Biochemist: The target is a phasin family protein from Hyphomicrobiales.

Target sequence: MAYGKLSENGLKTAIDQTKEAIQRGHDLLKTVAEKPTTKGLELVAASTPLLIEKLEQDLAKLEKALEKKSKA

Starting nanobody, numbered sequentially along the chain: QVQLQESGGGLVQPGGSLRLSCAASGSISNIDLMGWYRQVPGKERELVATIHDNGRTNFADSARGRFTISRGNAKNTVYLQMNNLKPEDTAVYYCWSIIDLYTWEDTWGQGTQVTVSS

Predicted structure:
Amino acid sequence: MAYGKLSENGLKTAIDQTKEAIQRGHDLLKTVAEKPTTKGLELVAASTPLLIEKLEQDLAKLEKALEKKSKA
Amino acid sequence: QVQLQESGGGLVQPGGSLRLSCAASGSISNIDLMGWYRQVPGKERELVATIHDNGRTNFADSARGRFTISRGNAKNTVYLQMNNLKPEDTAVYYCWSIIDLYTWEDTWGQGTQVTVSS
């Protein structure tokens, strides 16, 4: 997505959605840690930190775009 | 909607090889994680291997050293190369993907039968 095309409200919404997605990834990790007998979820948990990292990179770009838009 | 289609299953002798393919189609924007599960009738599905869009891979212990996983040039196709196949590898193999990282929604293919028997 070209973040520079979003309005200020659009950027705020995308930031909130990205933060919620990051929290869902952390909740998955917590669920797996509390119930380690769930077959198959261990490999999903092993991949989850990399997916959270990608979301955190998206969040950083969105926050930079919002900062630029509010200075304009 | 993303759809996954497997191919390449079949009957093979012990020690043989098969290559499974999975193609993603539909409303594809960016598929970050794809992989393979397998299921023996009467048992739960188990993860076999995953691959990220950056090429990083993970394998279940039963697959490590015998199977490899790769993505096609467009990153919407995944391949599972299975070598030195054993009767215990007999299962339905399902392609799997995270299709929306923001909701953590995933999807499954229809499955392809792999049978290892002499």

Structural biologist: Every structure here is computed, and every statement about binding is a prediction from a modelled interface, not a measurement.

Biochemist: The first variant is D32→F/H52→L, in the binder's CDR1 and CDR2. What happens?

Structural biologist: The modelled interaction gets weaker, and the binder has no reliable placement. D32 forms a salt bridge with target K54, while H52 hydrogen-bonds to target S47 and rests against L50 and L51. Neither hydrophobic replacement can make those polar contacts, which may explain the loss.

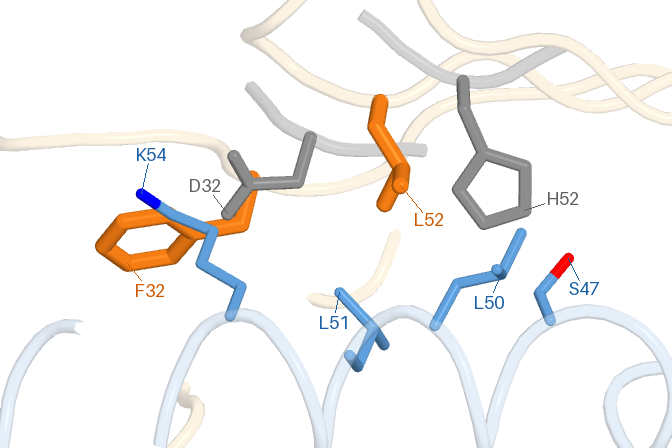
D32→F/H52→L near target S47, L50, L51 and K54, with old side chains gray, new ones orange and target residues blue. Only one of the repeated predictions is pictured each time, with dashes for its possible hydrogen bonds; some don't hold up in repeat predictions, and the text doesn't count them.

Biochemist: What about N58→D/Y102→E, in CDR2 and CDR3?

Structural biologist: It is much weaker in the model, with no settled pose. Binder N58 only grazes target S47, but Y102 lies against the target's T18, A21 and L55 and hydrogen-bonds to its D58. Glutamate would remove the ring and bring like charges together, a plausible cause, though the substitutions can't be separated.

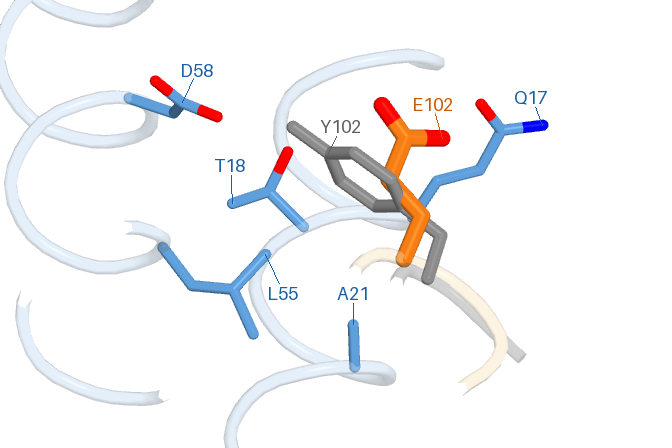
Y102→E laid onto the parent's pose, beside target Q17, T18, A21, L55 and D58.

Biochemist: And I28→V/D106→T, in CDR1 and CDR3?

Structural biologist: The modelled interaction gets stronger, and this becomes the parent sequence. One side chain shortens and the other loses its charge, but neither position touches the target steadily, before or after. The contacts don't explain the gain.

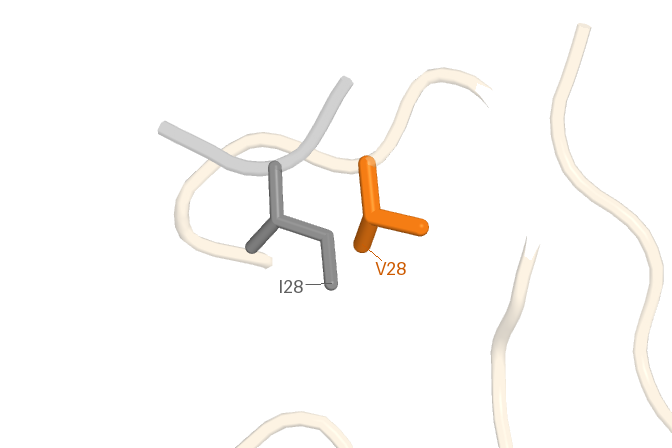
I28→V, with no target residue close enough to draw.

Biochemist: How does H52→T/W104→R fare?

Structural biologist: The predicted interaction weakens sharply, leaving no dependable pose. In the parent, H52 rests on target L50 and L51. W104, in CDR3, hydrogen-bonds to the backbone of target A21 and nestles among helical residues including G25, L28, L51 and L55. Arginine probably suits this largely nonpolar surface poorly, especially beside target R24, although the shorter threonine could contribute.

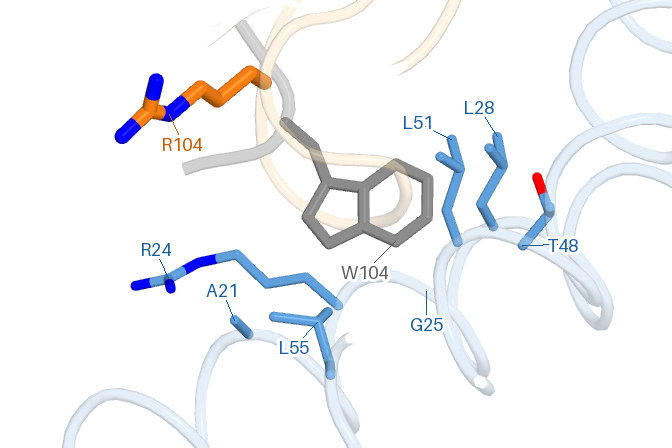
W104→R laid onto the parent's pose, among target A21, R24, G25, L28, T48, L51 and L55.

Biochemist: What does L33→I/L101→I do, in CDR1 and CDR3?

Structural biologist: It weakens the modelled interaction. L33 sits against target S47 and L51, whereas isoleucine just brushes S47. At binder position 101, both isomers contact target L51 and L55. Branching nearer the backbone preserves hydrophobicity but changes shape, and the visible cost is at 33, though either substitution may matter.

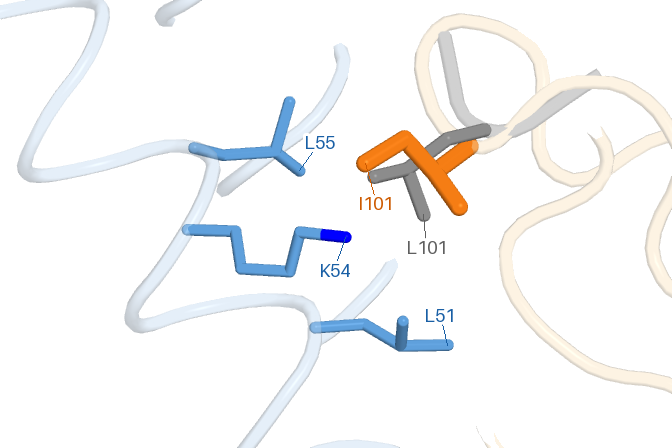
L101→I beside target L51, K54 and L55.

Biochemist: Next is I31→L/Y102→H, in the same two loops.

Structural biologist: This gives a stronger modelled interaction and is the new parent sequence. Position 31 has no steady contact either way. H102 keeps tyrosine's contact with target L55 and hydrogen bond to D58, gives up A21 and the backbone bond to R24, and adds a hydrogen bond to T18. A compact ring with two nitrogens may suit those polar partners, though I31→L could share the credit. Elsewhere, binder L101 reaches target K54, while binder D53 loses its salt bridge to that lysine.

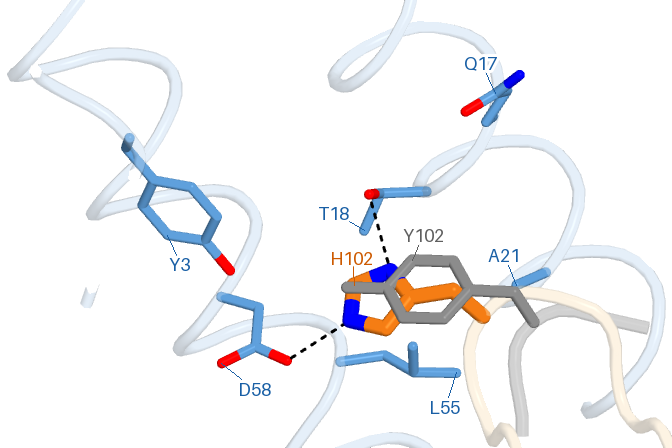
Y102→H among target Y3, Q17, T18, A21, L55 and D58.

Biochemist: What comes of F59→Q/H102→Y?

Structural biologist: The modelled interaction gets much weaker. F59, in CDR2, only skims target L43, and glutamine makes no steady contact. Tyrosine hydrogen-bonds to target T18 but lacks histidine's bond to D58. The binder's framework residues E46 and L47 also lose touch with K39 and G40 in a target loop, so the damage may be spread across the interface.

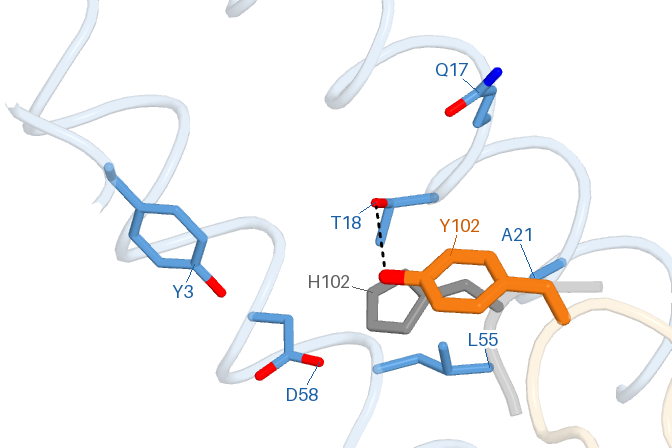
H102→Y with target Y3, Q17, T18, A21, L55 and D58.

Biochemist: And L101→Q alone?

Structural biologist: A large weakening is predicted, and the pose becomes uncertain. Leucine lies against L51, K54 and L55 on a target helix. Glutamine is similar in size, but its amide is probably a poor partner for the two leucines.

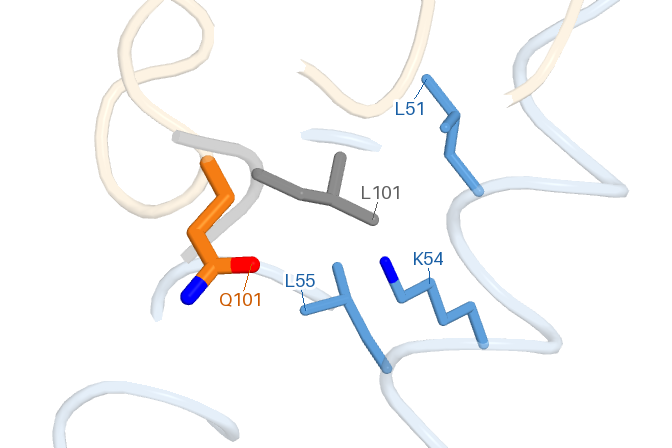
L101→Q next to target L51, K54 and L55.

Biochemist: How about N58→Q/L101→V?

Structural biologist: Here the modelled interaction is far weaker, without a trustworthy pose. In this parent, binder N58 touches target A46 and hydrogen-bonds to S47. Glutamine's extra carbon could displace that amide, while valine may fall short of the patch L101 covers. Either could be responsible.

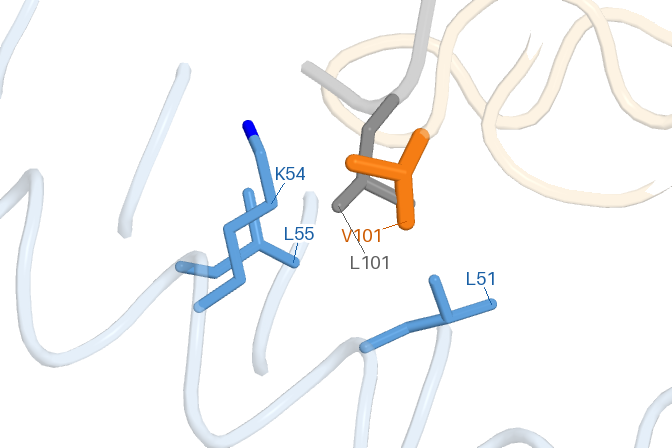
L101→V facing target L51, K54 and L55.

Biochemist: What happens with F59→M/L101→G?

Structural biologist: The interaction weakens greatly in the model, and no clear placement emerges. F59 has only its slight contact with target L43 to lose. Glycine removes the whole side chain covering target L51, K54 and L55 and could loosen CDR3, making it the likelier cause.

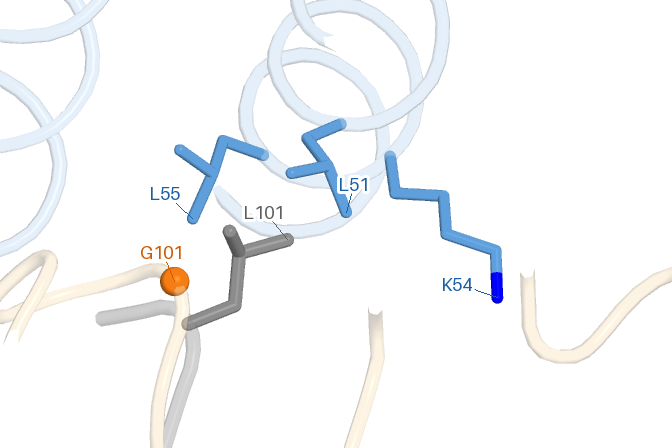
L101→G by target L51, K54 and L55.

Biochemist: And H102→Y/T106→S, both in CDR3?

Structural biologist: The modelled interaction gets weaker. Neither residue at 106 makes steady contact. Tyrosine bonds to target T18 and, through its backbone, to R24, but again misses D58. The salt bridge from binder D53 to target K54 returns without rescuing the variant. Both returns to tyrosine point toward histidine here, although each carries another substitution.

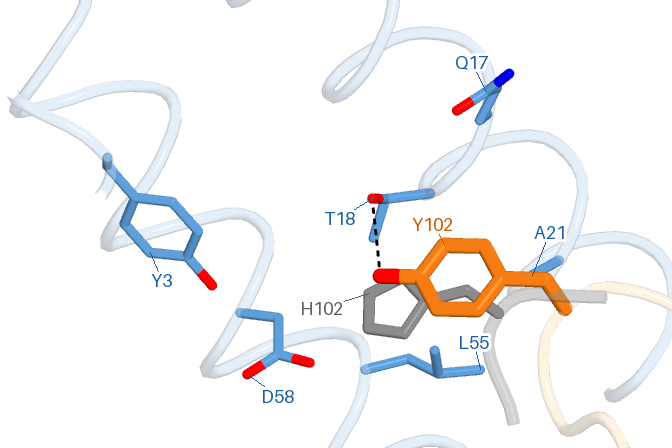
H102→Y near target Y3, Q17, T18, A21, L55 and D58.

Biochemist: What does L101→F do?

Structural biologist: It makes the predicted interaction much weaker, with no convincing pose. Phenylalanine is hydrophobic too, so leucine's fit against target L51, K54 and L55 seems to depend on shape as well. A rigid, flat ring may not settle there.

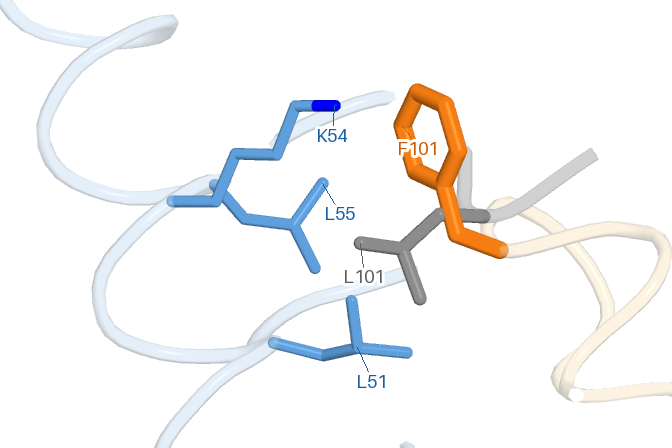
L101→F alongside target L51, K54 and L55.

Biochemist: How does T57→A, in CDR2, turn out?

Structural biologist: The modelled interaction strengthens, making this the parent sequence. Neither threonine nor alanine steadily touches the target, so the effect is presumably indirect. Binder T50 gains a hydrogen bond to the backbone of target L43 and W104 regains target L28, while binder E46 loses target K39. The smaller side chain may let the binder sit a little differently.

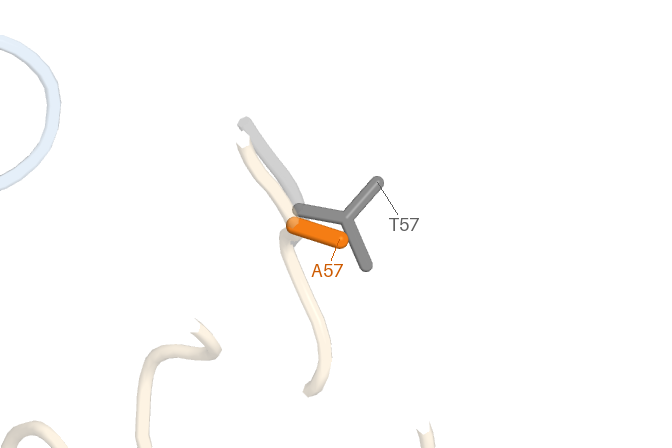
T57→A, with no target residue near enough to show.

Biochemist: And T50→P, also in CDR2?

Structural biologist: The model gives a far weaker interaction and no stable placement. T50 rests on target L43 as well as bonding to its backbone. Proline has neither a hydroxyl nor a backbone NH to donate a hydrogen bond, and it may also distort the binder's strand.

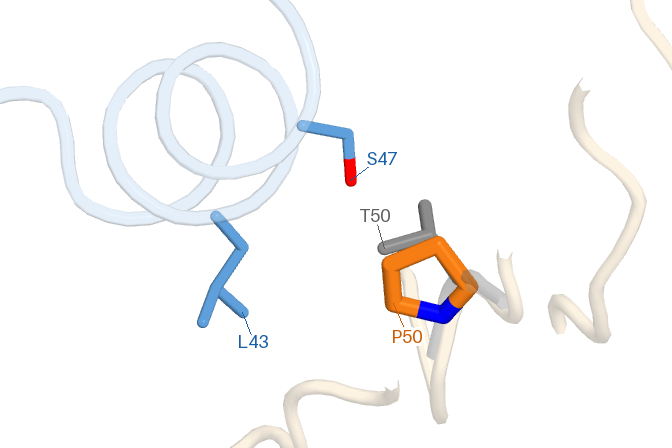
T50→P near target L43 and S47.

Biochemist: What about H102→V/W104→I?

Structural biologist: The modelled interaction gets markedly weaker, with the pose unresolved. Valine can't reproduce histidine's hydrogen bonds to target T18 and D58. Isoleucine lacks tryptophan's ring NH and the broad face that covers target A21, R24, G25, L28 and L51. Hydrophobicity alone appears insufficient for this pair.

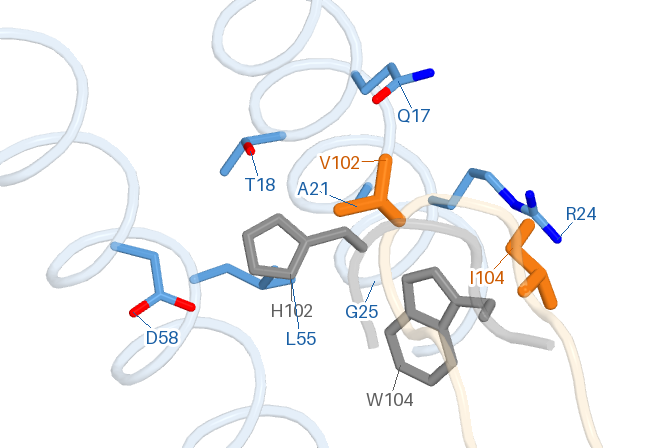
H102→V/W104→I laid onto the parent's pose, with target Q17, T18, A21, R24, G25, L55 and D58.

Biochemist: What is the result of N58→Y/F59→M?

Structural biologist: A weaker modelled interaction. Binder N58 now lies against target L43 and A46, whereas tyrosine contacts A46 and S47 and hydrogen-bonds to the A46 backbone. Methionine, like phenylalanine, hardly touches L43. Binder T50 trades its bond to target L43 for one to S47, and binder D32 forms a salt bridge with target K54. The new polar contacts apparently don't make up for the looser hold around L43.

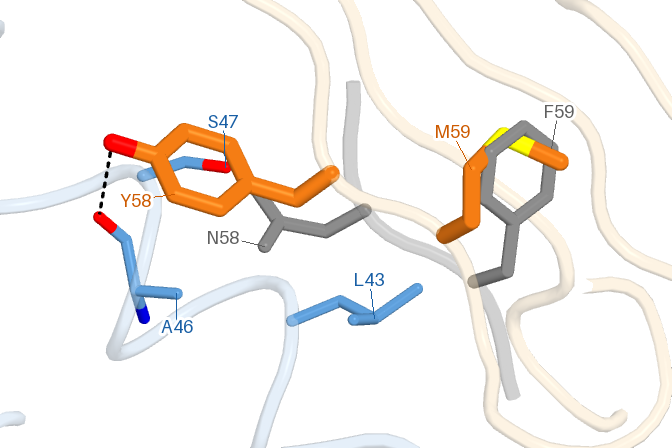
N58→Y/F59→M beside target L43, A46 and S47.

Biochemist: And L101→W?

Structural biologist: The predicted interaction becomes much weaker, and the binder can't be placed with confidence. Tryptophan is probably too bulky for leucine's spot against target L51, K54 and L55, consistent with the phenylalanine result.

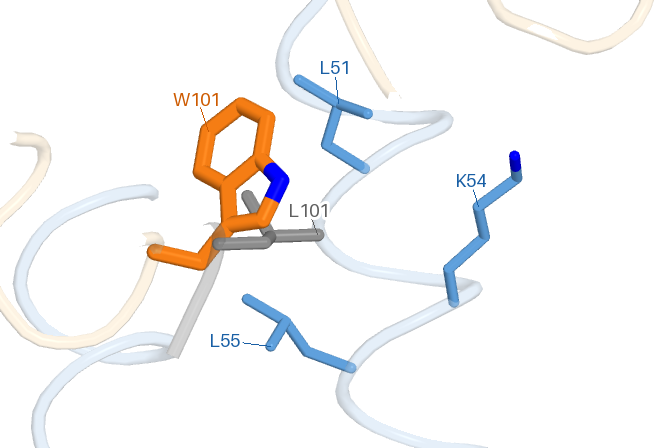
L101→W by target L51, K54 and L55.

Biochemist: Which design is best overall?

Structural biologist: The one carrying I28→V/I31→L/T57→A/Y102→H/D106→T. Its modelled interaction is much stronger than the starting design's, with moderate confidence in the interface.

Its sequence is: QVQLQESGGGLVQPGGSLRLSCAASGSVSNLDLMGWYRQVPGKERELVATIHDNGRANFADSARGRFTISRGNAKNTVYLQMNNLKPEDTAVYYCWSIIDLHTWETTWGQGTQVTVSS

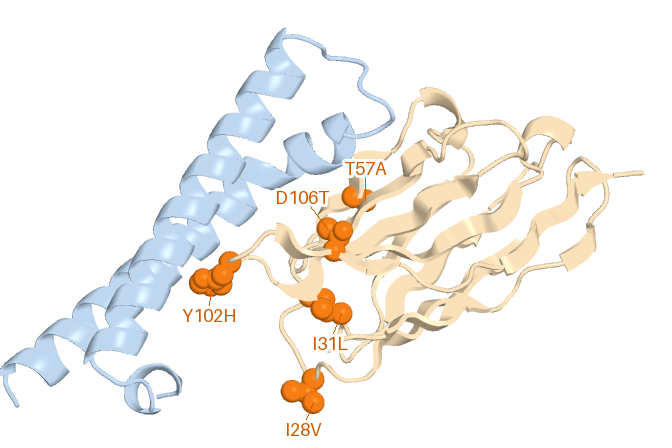
The final complex, with the target pale blue, the binder pale orange and side chains that differ from the start as orange spheres.

Biochemist: So what does this target want from a binder?

Structural biologist: The predictions favor a closely fitted CDR3 against its helices. That means leucine at 101 on target L51, K54 and L55, histidine at 102 bonding to target T18 and D58, and tryptophan at 104 spanning target A21, R24, G25, L28 and L51. The evidence is clearest at 101, since 102 and 104 only change alongside other positions.

Around target L43 to L50, they favor keeping the binder's T50 with its hydrogen bond, a compact N58, the H52 ring, and nonpolar L33, L47 and W96, though the last two are never varied. Small side chains without steady contacts, such as A57, can help as well.

They argue against polar, aromatic or shortened replacements at 101, an acid at 102, giving up tryptophan at 104, and proline at 50. A salt bridge to target K54 looks dispensable, as the best design has none.